# Minibinder against a rosid pentatricopeptide repeat-containing protein

Target: MSDKNVLTWTAMVTGLAIHGRGKEAIRLLDLMRVCDVKPNAVTFSSLFSACCHAGLVEEGLGLFDNMKSKWDLEPNIQHYGCIVDLLGRAGHLNEAYEFIMGMPVKPDAILWRSLLSACNVHEDVVMVRRWGRSSSSYSQS

Starting binder: PPRRRRRRRRRRRLLRQLARIYRLLLPIRRPLRREIRRLKASGDPGNPDEIREFEEIYDEAERLIRRVYRAIRELLR

Folding the sequences together gives this model.
């Protein structure tokens, strides 16, 4: 019974996340609480995905902090990956690095690749702004 | 003139962005090297793909460091 309720709510969160409706997805978490439906690890994975797609950095960090304190859920490696991706996309590169270095679990290659990709993207934005093309095109000339 | 002042402000902003990336990339190499060493020392036969993945990340970090350094030098010219 309770598993079916959380699955239904999580499916709705996932649907909103896919369509970039991150704030609405976060409001569903509030409704889950009012309805006494406990979110699980998958619910939070969907919420962090919604935050990534919508660029909701402060909200995503707040949800992450609340996983343990409010919901007694230990974040898993995928949750950490979502936060690194969120921070990296937002250009908060030092914060993403500090987040990785502060993890209670050992970072995997996927986390490091996510940070490096973000560094690459933000370096490329600088190259486009300064020279009007990507760093690879500039480097060859 | 406002154009010249805007160009100088933009150049300074771009330099700060590149310097931030550069300062971040230098220390990233250490945990990557440490993990590569740990995986090689473990002797686990399932590790070769993981070692290769970390080595690729390390090599890409090295390439990006060189690109960022060159871009900083160009902006300072």
């Amino acid at each position: 019974m309770s598993d079916k309720n959380v699955l239904t709510w999580t499916a709705m969160v996932t649907g909103l996340a896919i369509h970039g409706r991150g704030k609405e997805a976060i409001r569903l978490l509030d409704l889950m609480r009012v309805c006494d439906v406990k979110p699980n690890a998958v619910t939070f994975s969907s919420l962090f995905s919604a935050c990534c797609h919508a660029g909701l950095v402060e909200e995503g960090l707040g949800l992450f902090d609340n996983m343990k304190s409010k919901w007694d859920l230990e974040p898993n490696i995928q949750h950490y990956g979502c936060i690194v991706d969120l921070l990296g996309r937002a250009g908060h590169l030092n914060e993403a690095y500090e987040f990785i270095m502060g993890m209670p679990v050992k970072p995997d290659a996927i986390l490091w690749r996510s940070l490096l990709s973000a560094c690459n993207v933000h370096e490329d934005v600088v190259m486009v702004r300064r020279w009007g093309r990507s760093s690879s095109s500039y480097s060859q000339s | 003139p406002p154009r010249r002042r805007r160009r100088r402000r933009r150049r300074r902003r771009l330099l700060r962005q590149l310097a931030r990336i550069y300062r971040l990339l230098l220390p990233i190499r250490r945990p990557l090297r440490r993990e590569i060493r740990r995986l090689k020392a473990s002797g686990d036969p399932g590790n070769p793909d993981e070692i290769r993945e970390f080595e690729e990340i390390y090599d890409e970090a090295e390439r990006l460091i060189r690109r960022v350094y060159r871009a900083i030098r160009e902006l300072l010219r």

All structures and effects described here were computed, and none was measured by experiment.

## Contacts along the two binder helices

Checked in silico, the mutant carrying L25F, E35Q and E74Q looked like a large downgrade from the reference (the best design so far, here the starting binder). L25 had rested against the target's C119, E35 had formed a salt bridge with its K106, and E74 had touched its W131. The mutant could not be placed reliably, so crowding at C119 and the loss of the charge pair were only possible causes.

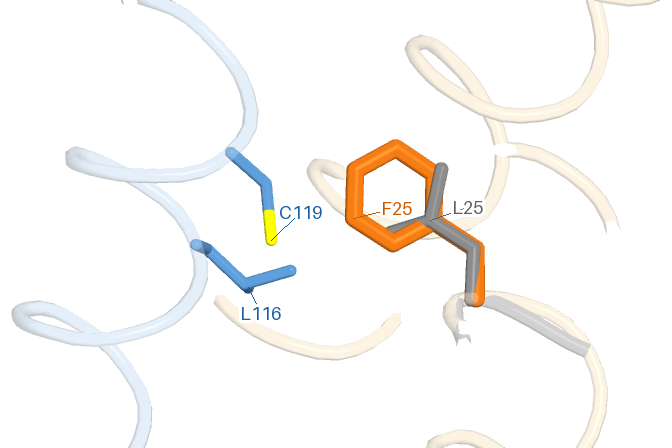
Binder change L25F near target L116 and C119, with the old side chain in gray, the new one in orange and target residues in blue. In every panel, a dashed line is a polar contact in that particular model; the description keeps to bonds found in a majority of the models.

With I21V applied, binding was predicted to go down. In helix 1, I21 had nestled against the target's L93, H122 and E123. Valine, one carbon shorter, only grazed L93 and C119, probably leaving the space underfilled.

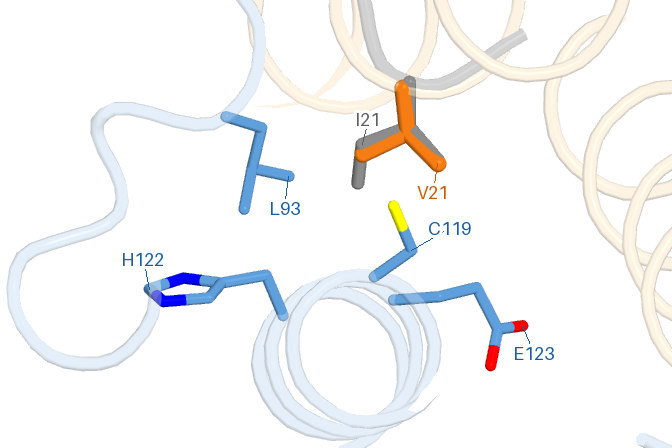
I21V beside target L93, C119, H122 and E123.

The R20K/E56D mutant was modelled to engage the target about as strongly as the reference did. Position 20 made little contact either way. The shorter D56 gave up the salt bridge from E56 to target R113, which suggested that this pair contributed little.

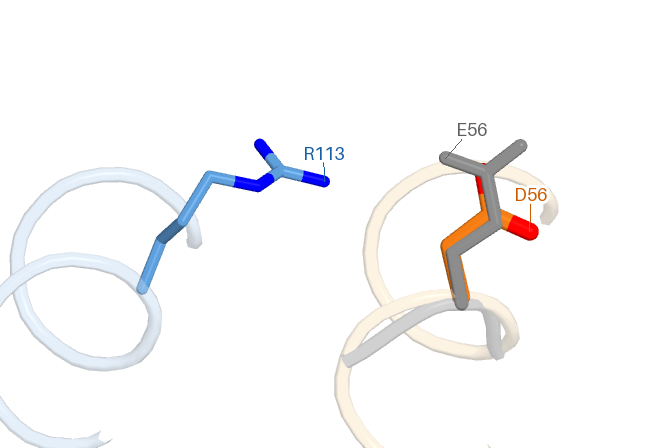
E56D beside target R113.

Q17D and E35W together sharply reduced predicted affinity. Q17 had lain against target V126, and tryptophan could not replace E35's charge pairing with target K106. No dependable binding mode emerged. This was the second such mutant lacking E35, though other changes accompanied its loss both times.

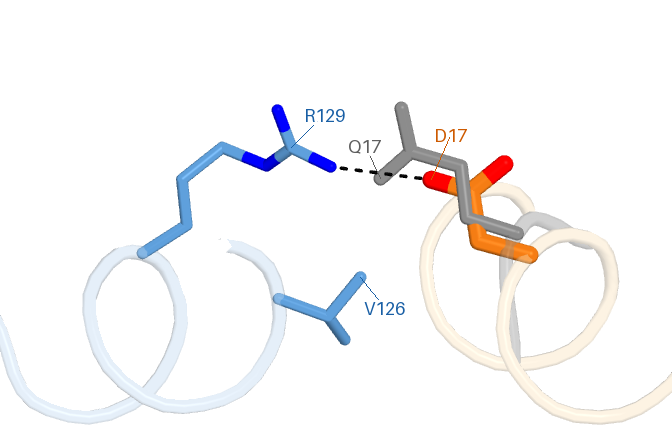
Q17D near target V126 and R129.

Relative to the reference, F54I made the computed interaction weaker. The ring of F54, in helix 2, had covered the target's D108 and A109, whereas isoleucine hardly reached A109. The broader side chain seemed to suit this spot better.

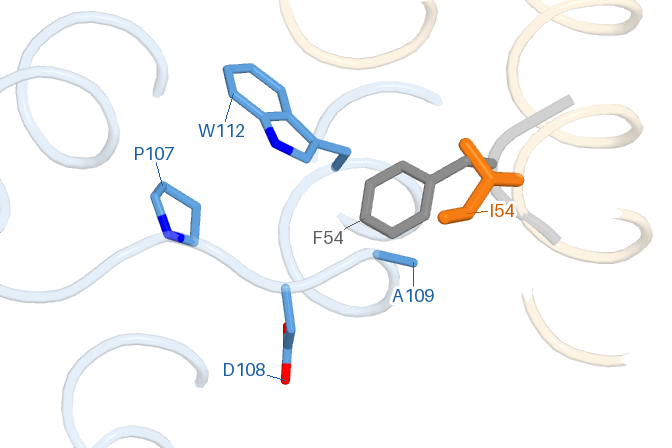
F54I near target P107, D108, A109 and W112.

## The central patch and the end of helix 2

In silico, L64F looked like a large downgrade. Phenylalanine met the same target residues as leucine had: C119, N120 and E123. However, the binder's L14, E60 and V68 lost contacts with target R129, L116 and E123, respectively, as though the rigid ring had propped the surfaces apart.

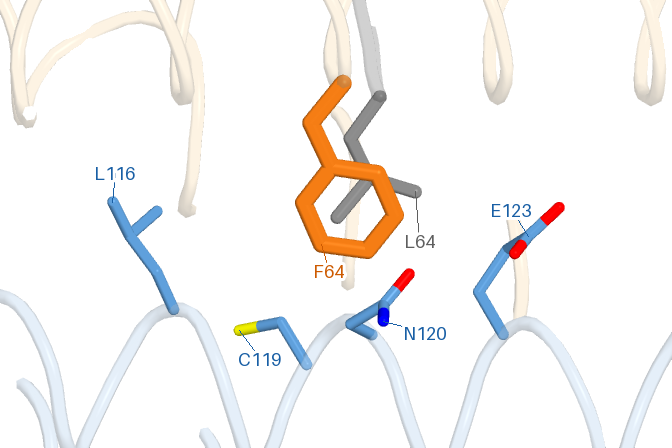
L64F among target L116, C119, N120 and E123.

Binding was expected to fall steeply with I21Y. Tyrosine kept the contacts with target L93 and H122 but lost E123, and the binder's Q17 came away from target V126. Since valine had also fared worse, the site appeared to favor a side chain of about isoleucine's size.

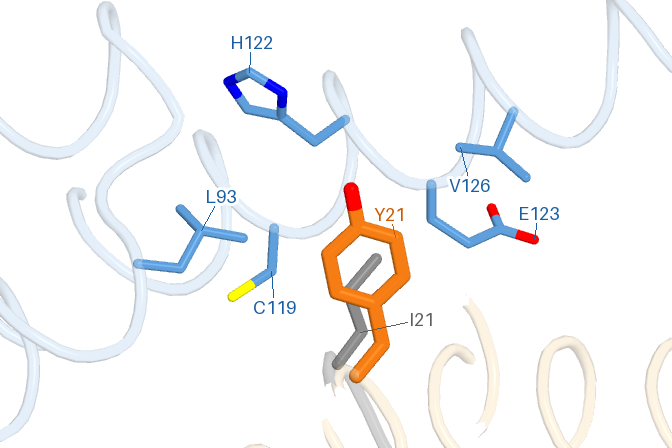
I21Y among target L93, C119, H122, E123 and V126.

The L75N mutant engaged the target less strongly than the reference in the model. Near the end of helix 2, L75 had leaned on the target's R130 and W131. Asparagine only brushed W131, and the binder's E74 lost that ring too. A polar amide was probably a poor partner for this surface.

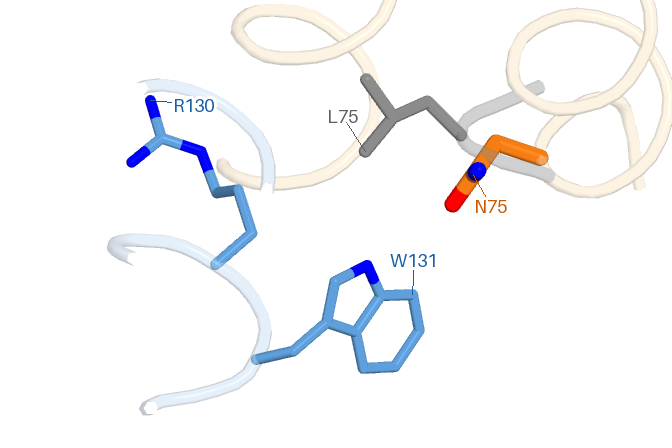
L75N beside target R130 and W131.

I57L enhanced predicted affinity, and this mutant became the reference. Leucine kept isoleucine's contacts with target A109, W112 and R113 and added L116, which the binder's I28 now reached as well. Moving the branch one carbon outward apparently fitted the hydrophobic patch better, outweighing the lost E56 salt bridge and E60's lost contact with L116.

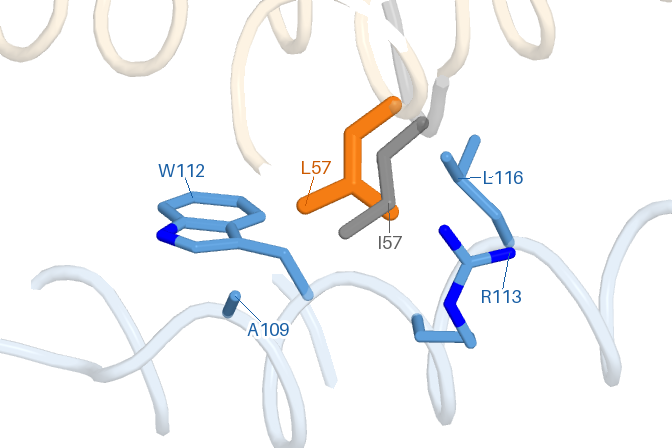
I57L among target A109, W112, R113 and L116.

Against this reference, A61L, R70K and A71V together weakened the computed interaction. L61 touched target L116 as alanine had, V71 settled against target M127, and position 70 stayed clear of the target. The binder's I28, E53 and E74 lost contacts, perhaps because of the added bulk, though no one change could be singled out.

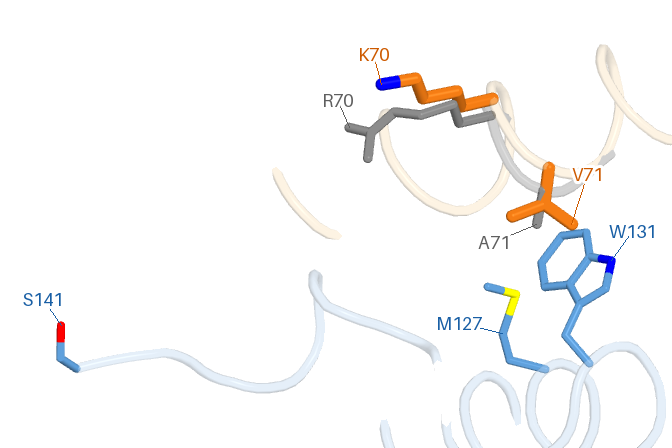
A71V and R70K, shown with target M127, W131 and S141.

Checked computationally, L25R with L64W looked like a large downgrade. Both leucines had bordered target C119, and without them no reliable complex was found. Burying a charge and a large ring there would likely be costly, consistent with the earlier result for L64F.

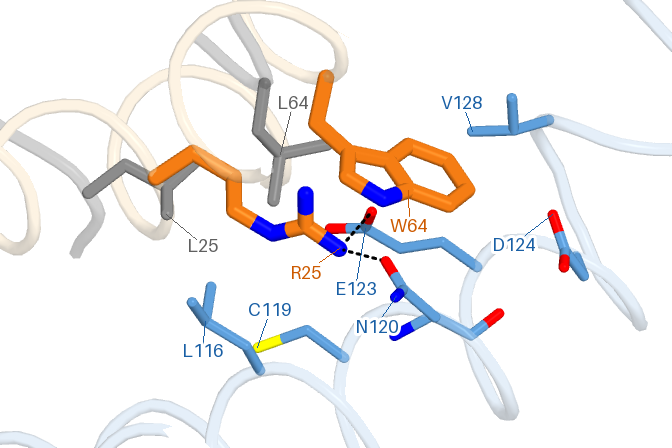
L64W and L25R near target L116, C119, N120, E123, D124 and V128.

## The margins of the interface

With P31H and L75V applied, binding was predicted to go up, and both were carried forward. P31 had touched only target W112, while histidine also reached M101 and Y97 and formed a hydrogen bond with the latter. V75 traded target R130 for M127 and W131, staying nonpolar where asparagine had not. Either change, or both, could have supplied the gain.

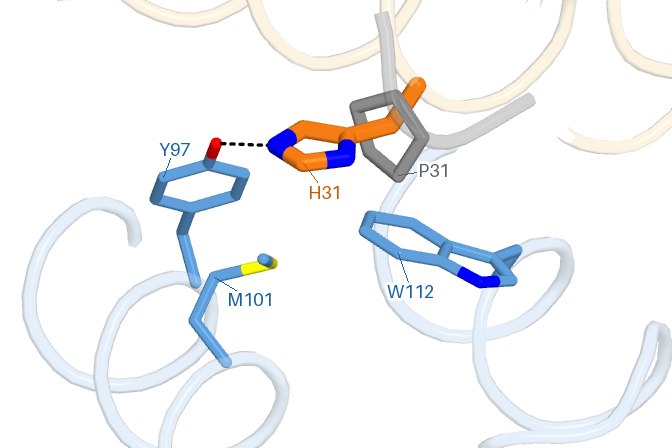
P31H beside target Y97, M101 and W112.

The Q17E mutant was modelled to bind about as strongly as the new reference. Glutamate kept the contact with target V126 and added a salt bridge to R130. The cost of removing water from the charges may have offset their attraction.

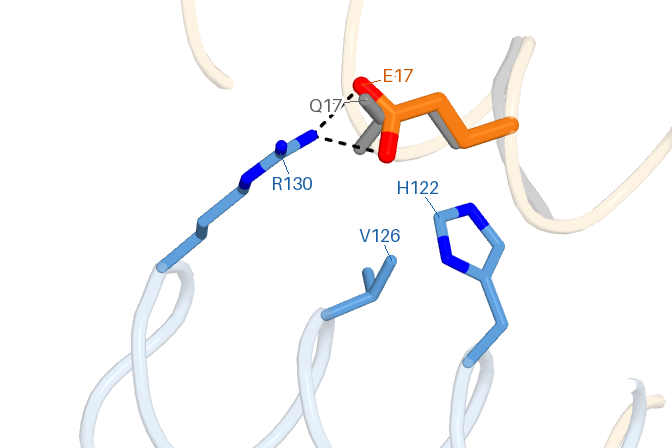
Q17E near target H122, V126 and R130.

L14D, R67K and A71S together enhanced predicted affinity and gave the next reference. L14 had lain against target V126, R130 and W131. Aspartate kept V126 and formed salt bridges with R129, R130 and R133, a natural match for this positive cluster. K67 retained arginine's bonds to target N120 and E123 and also paired with D124, while S71 added a hydrogen bond to E123. Better polar matching plausibly explained the gain, despite H31 losing its hydrogen bond, but the changes were not tested separately.

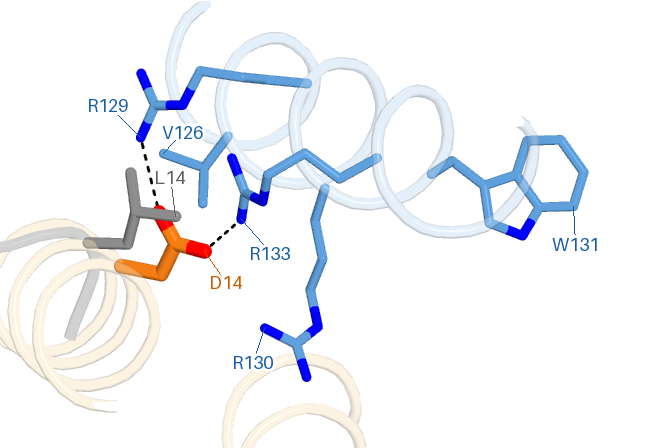
L14D among target V126, R129, R130, W131 and R133.

Relative to that reference, R3K, E60K and E74D left the computed interaction about the same. Position 3 lay away from the target. K60 still touched target L116 and added a hydrogen bond to S117, while the shorter D74 withdrew somewhat from target M127. Position 60 appeared to tolerate either charge.

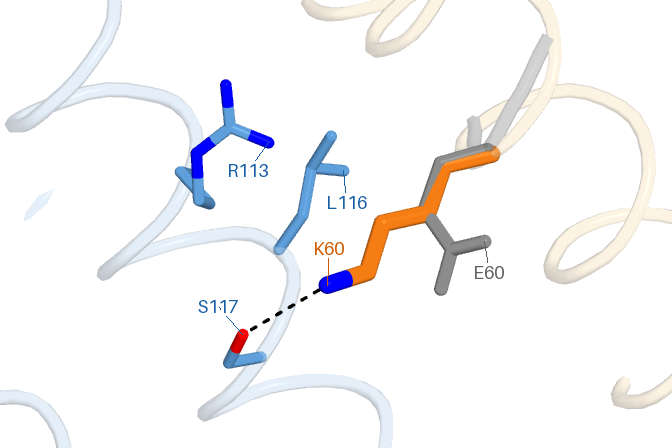
E60K near target R113, L116 and S117.

In silico, Q17L with E53D looked like a wash. Leucine kept the contact with target V126 but lost glutamine's hydrogen bond to R129, and the binder's D14 lost its salt bridge to that arginine. D53 only skimmed target A109 and R113. The contacts did not explain why these losses cost so little.

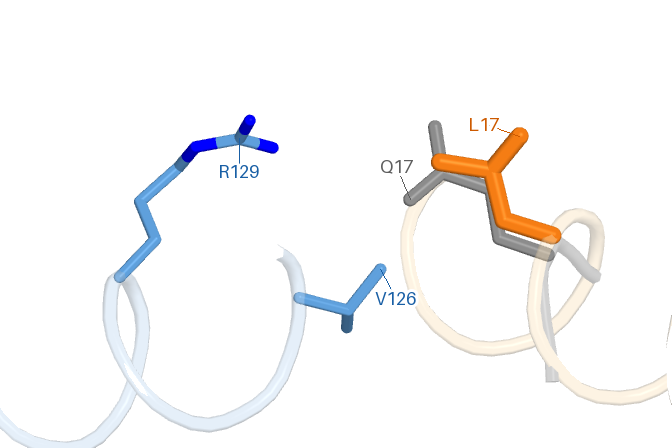
Q17L beside target V126 and R129.

With Q17E and A61T applied, binding was expected to stay flat. E17 replaced the hydrogen bond to target R129 with a salt bridge, and T61 touched target L116 as alanine had. Once again, an extra charge pair at position 17 brought no clear benefit.

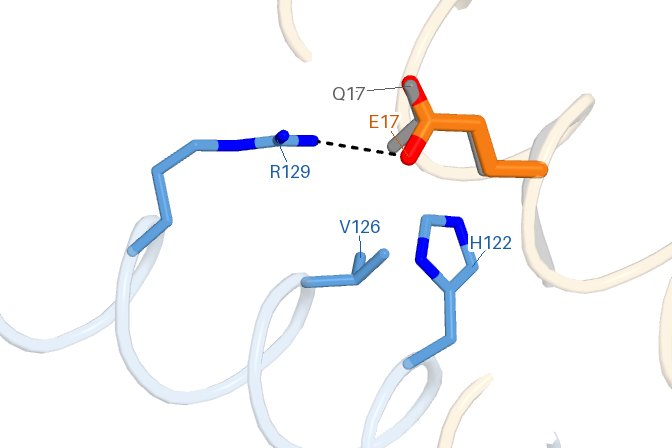
Q17E near target H122, V126 and R129.

## The complex and the target's preferences

The best design carried L14D, P31H, I57L, R67K, A71S and L75V. It was predicted to bind far better than the starting binder, with a confidently modelled interface.

Final binder: PPRRRRRRRRRRRDLRQLARIYRLLLPIRRHLRREIRRLKASGDPGNPDEIREFEELYDEAERLIRKVYRSIREVLR

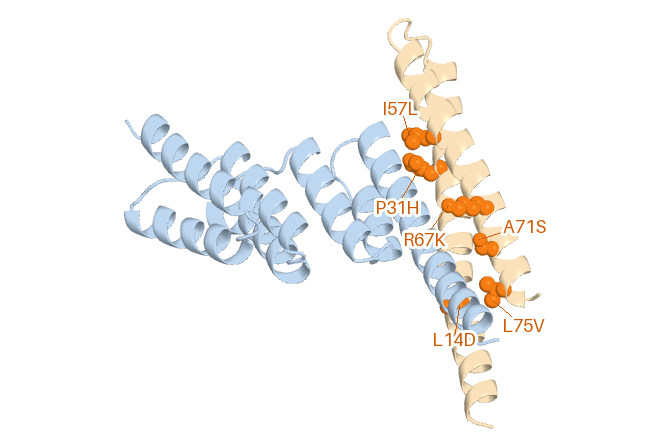
The final complex, with the target in pale blue, the binder in pale orange and the side chains that differ from the start as orange spheres.

The predictions favored a closely fitted hydrophobic core. Binder I21, L24, L25, I28, L32, F54, L57 and L64 covered the target surface around L93, Y97, A109, W112, L116 and C119. Single changes supported isoleucine at 21, phenylalanine at 54 and leucine at 57 and 64. Aromatic rings at 21 or 64 were strongly disfavored, and smaller side chains at 21 or 54 also fared worse. Position 75 seemed to need a nonpolar residue.

Around that core, the predictions favored complementary polar groups: aspartate at 14 for the target's R129, R130 and R133, lysine at 67 for E123 and D124, serine at 71 for E123, and histidine at 31 beside M101 and W112. Each arrived with other changes, so its individual value remained uncertain. Keeping L25 and E35 looked prudent on similarly mixed evidence. Positions 17, 53, 56 and 60 tolerated some variation, and an added salt bridge did not by itself ensure better predicted binding.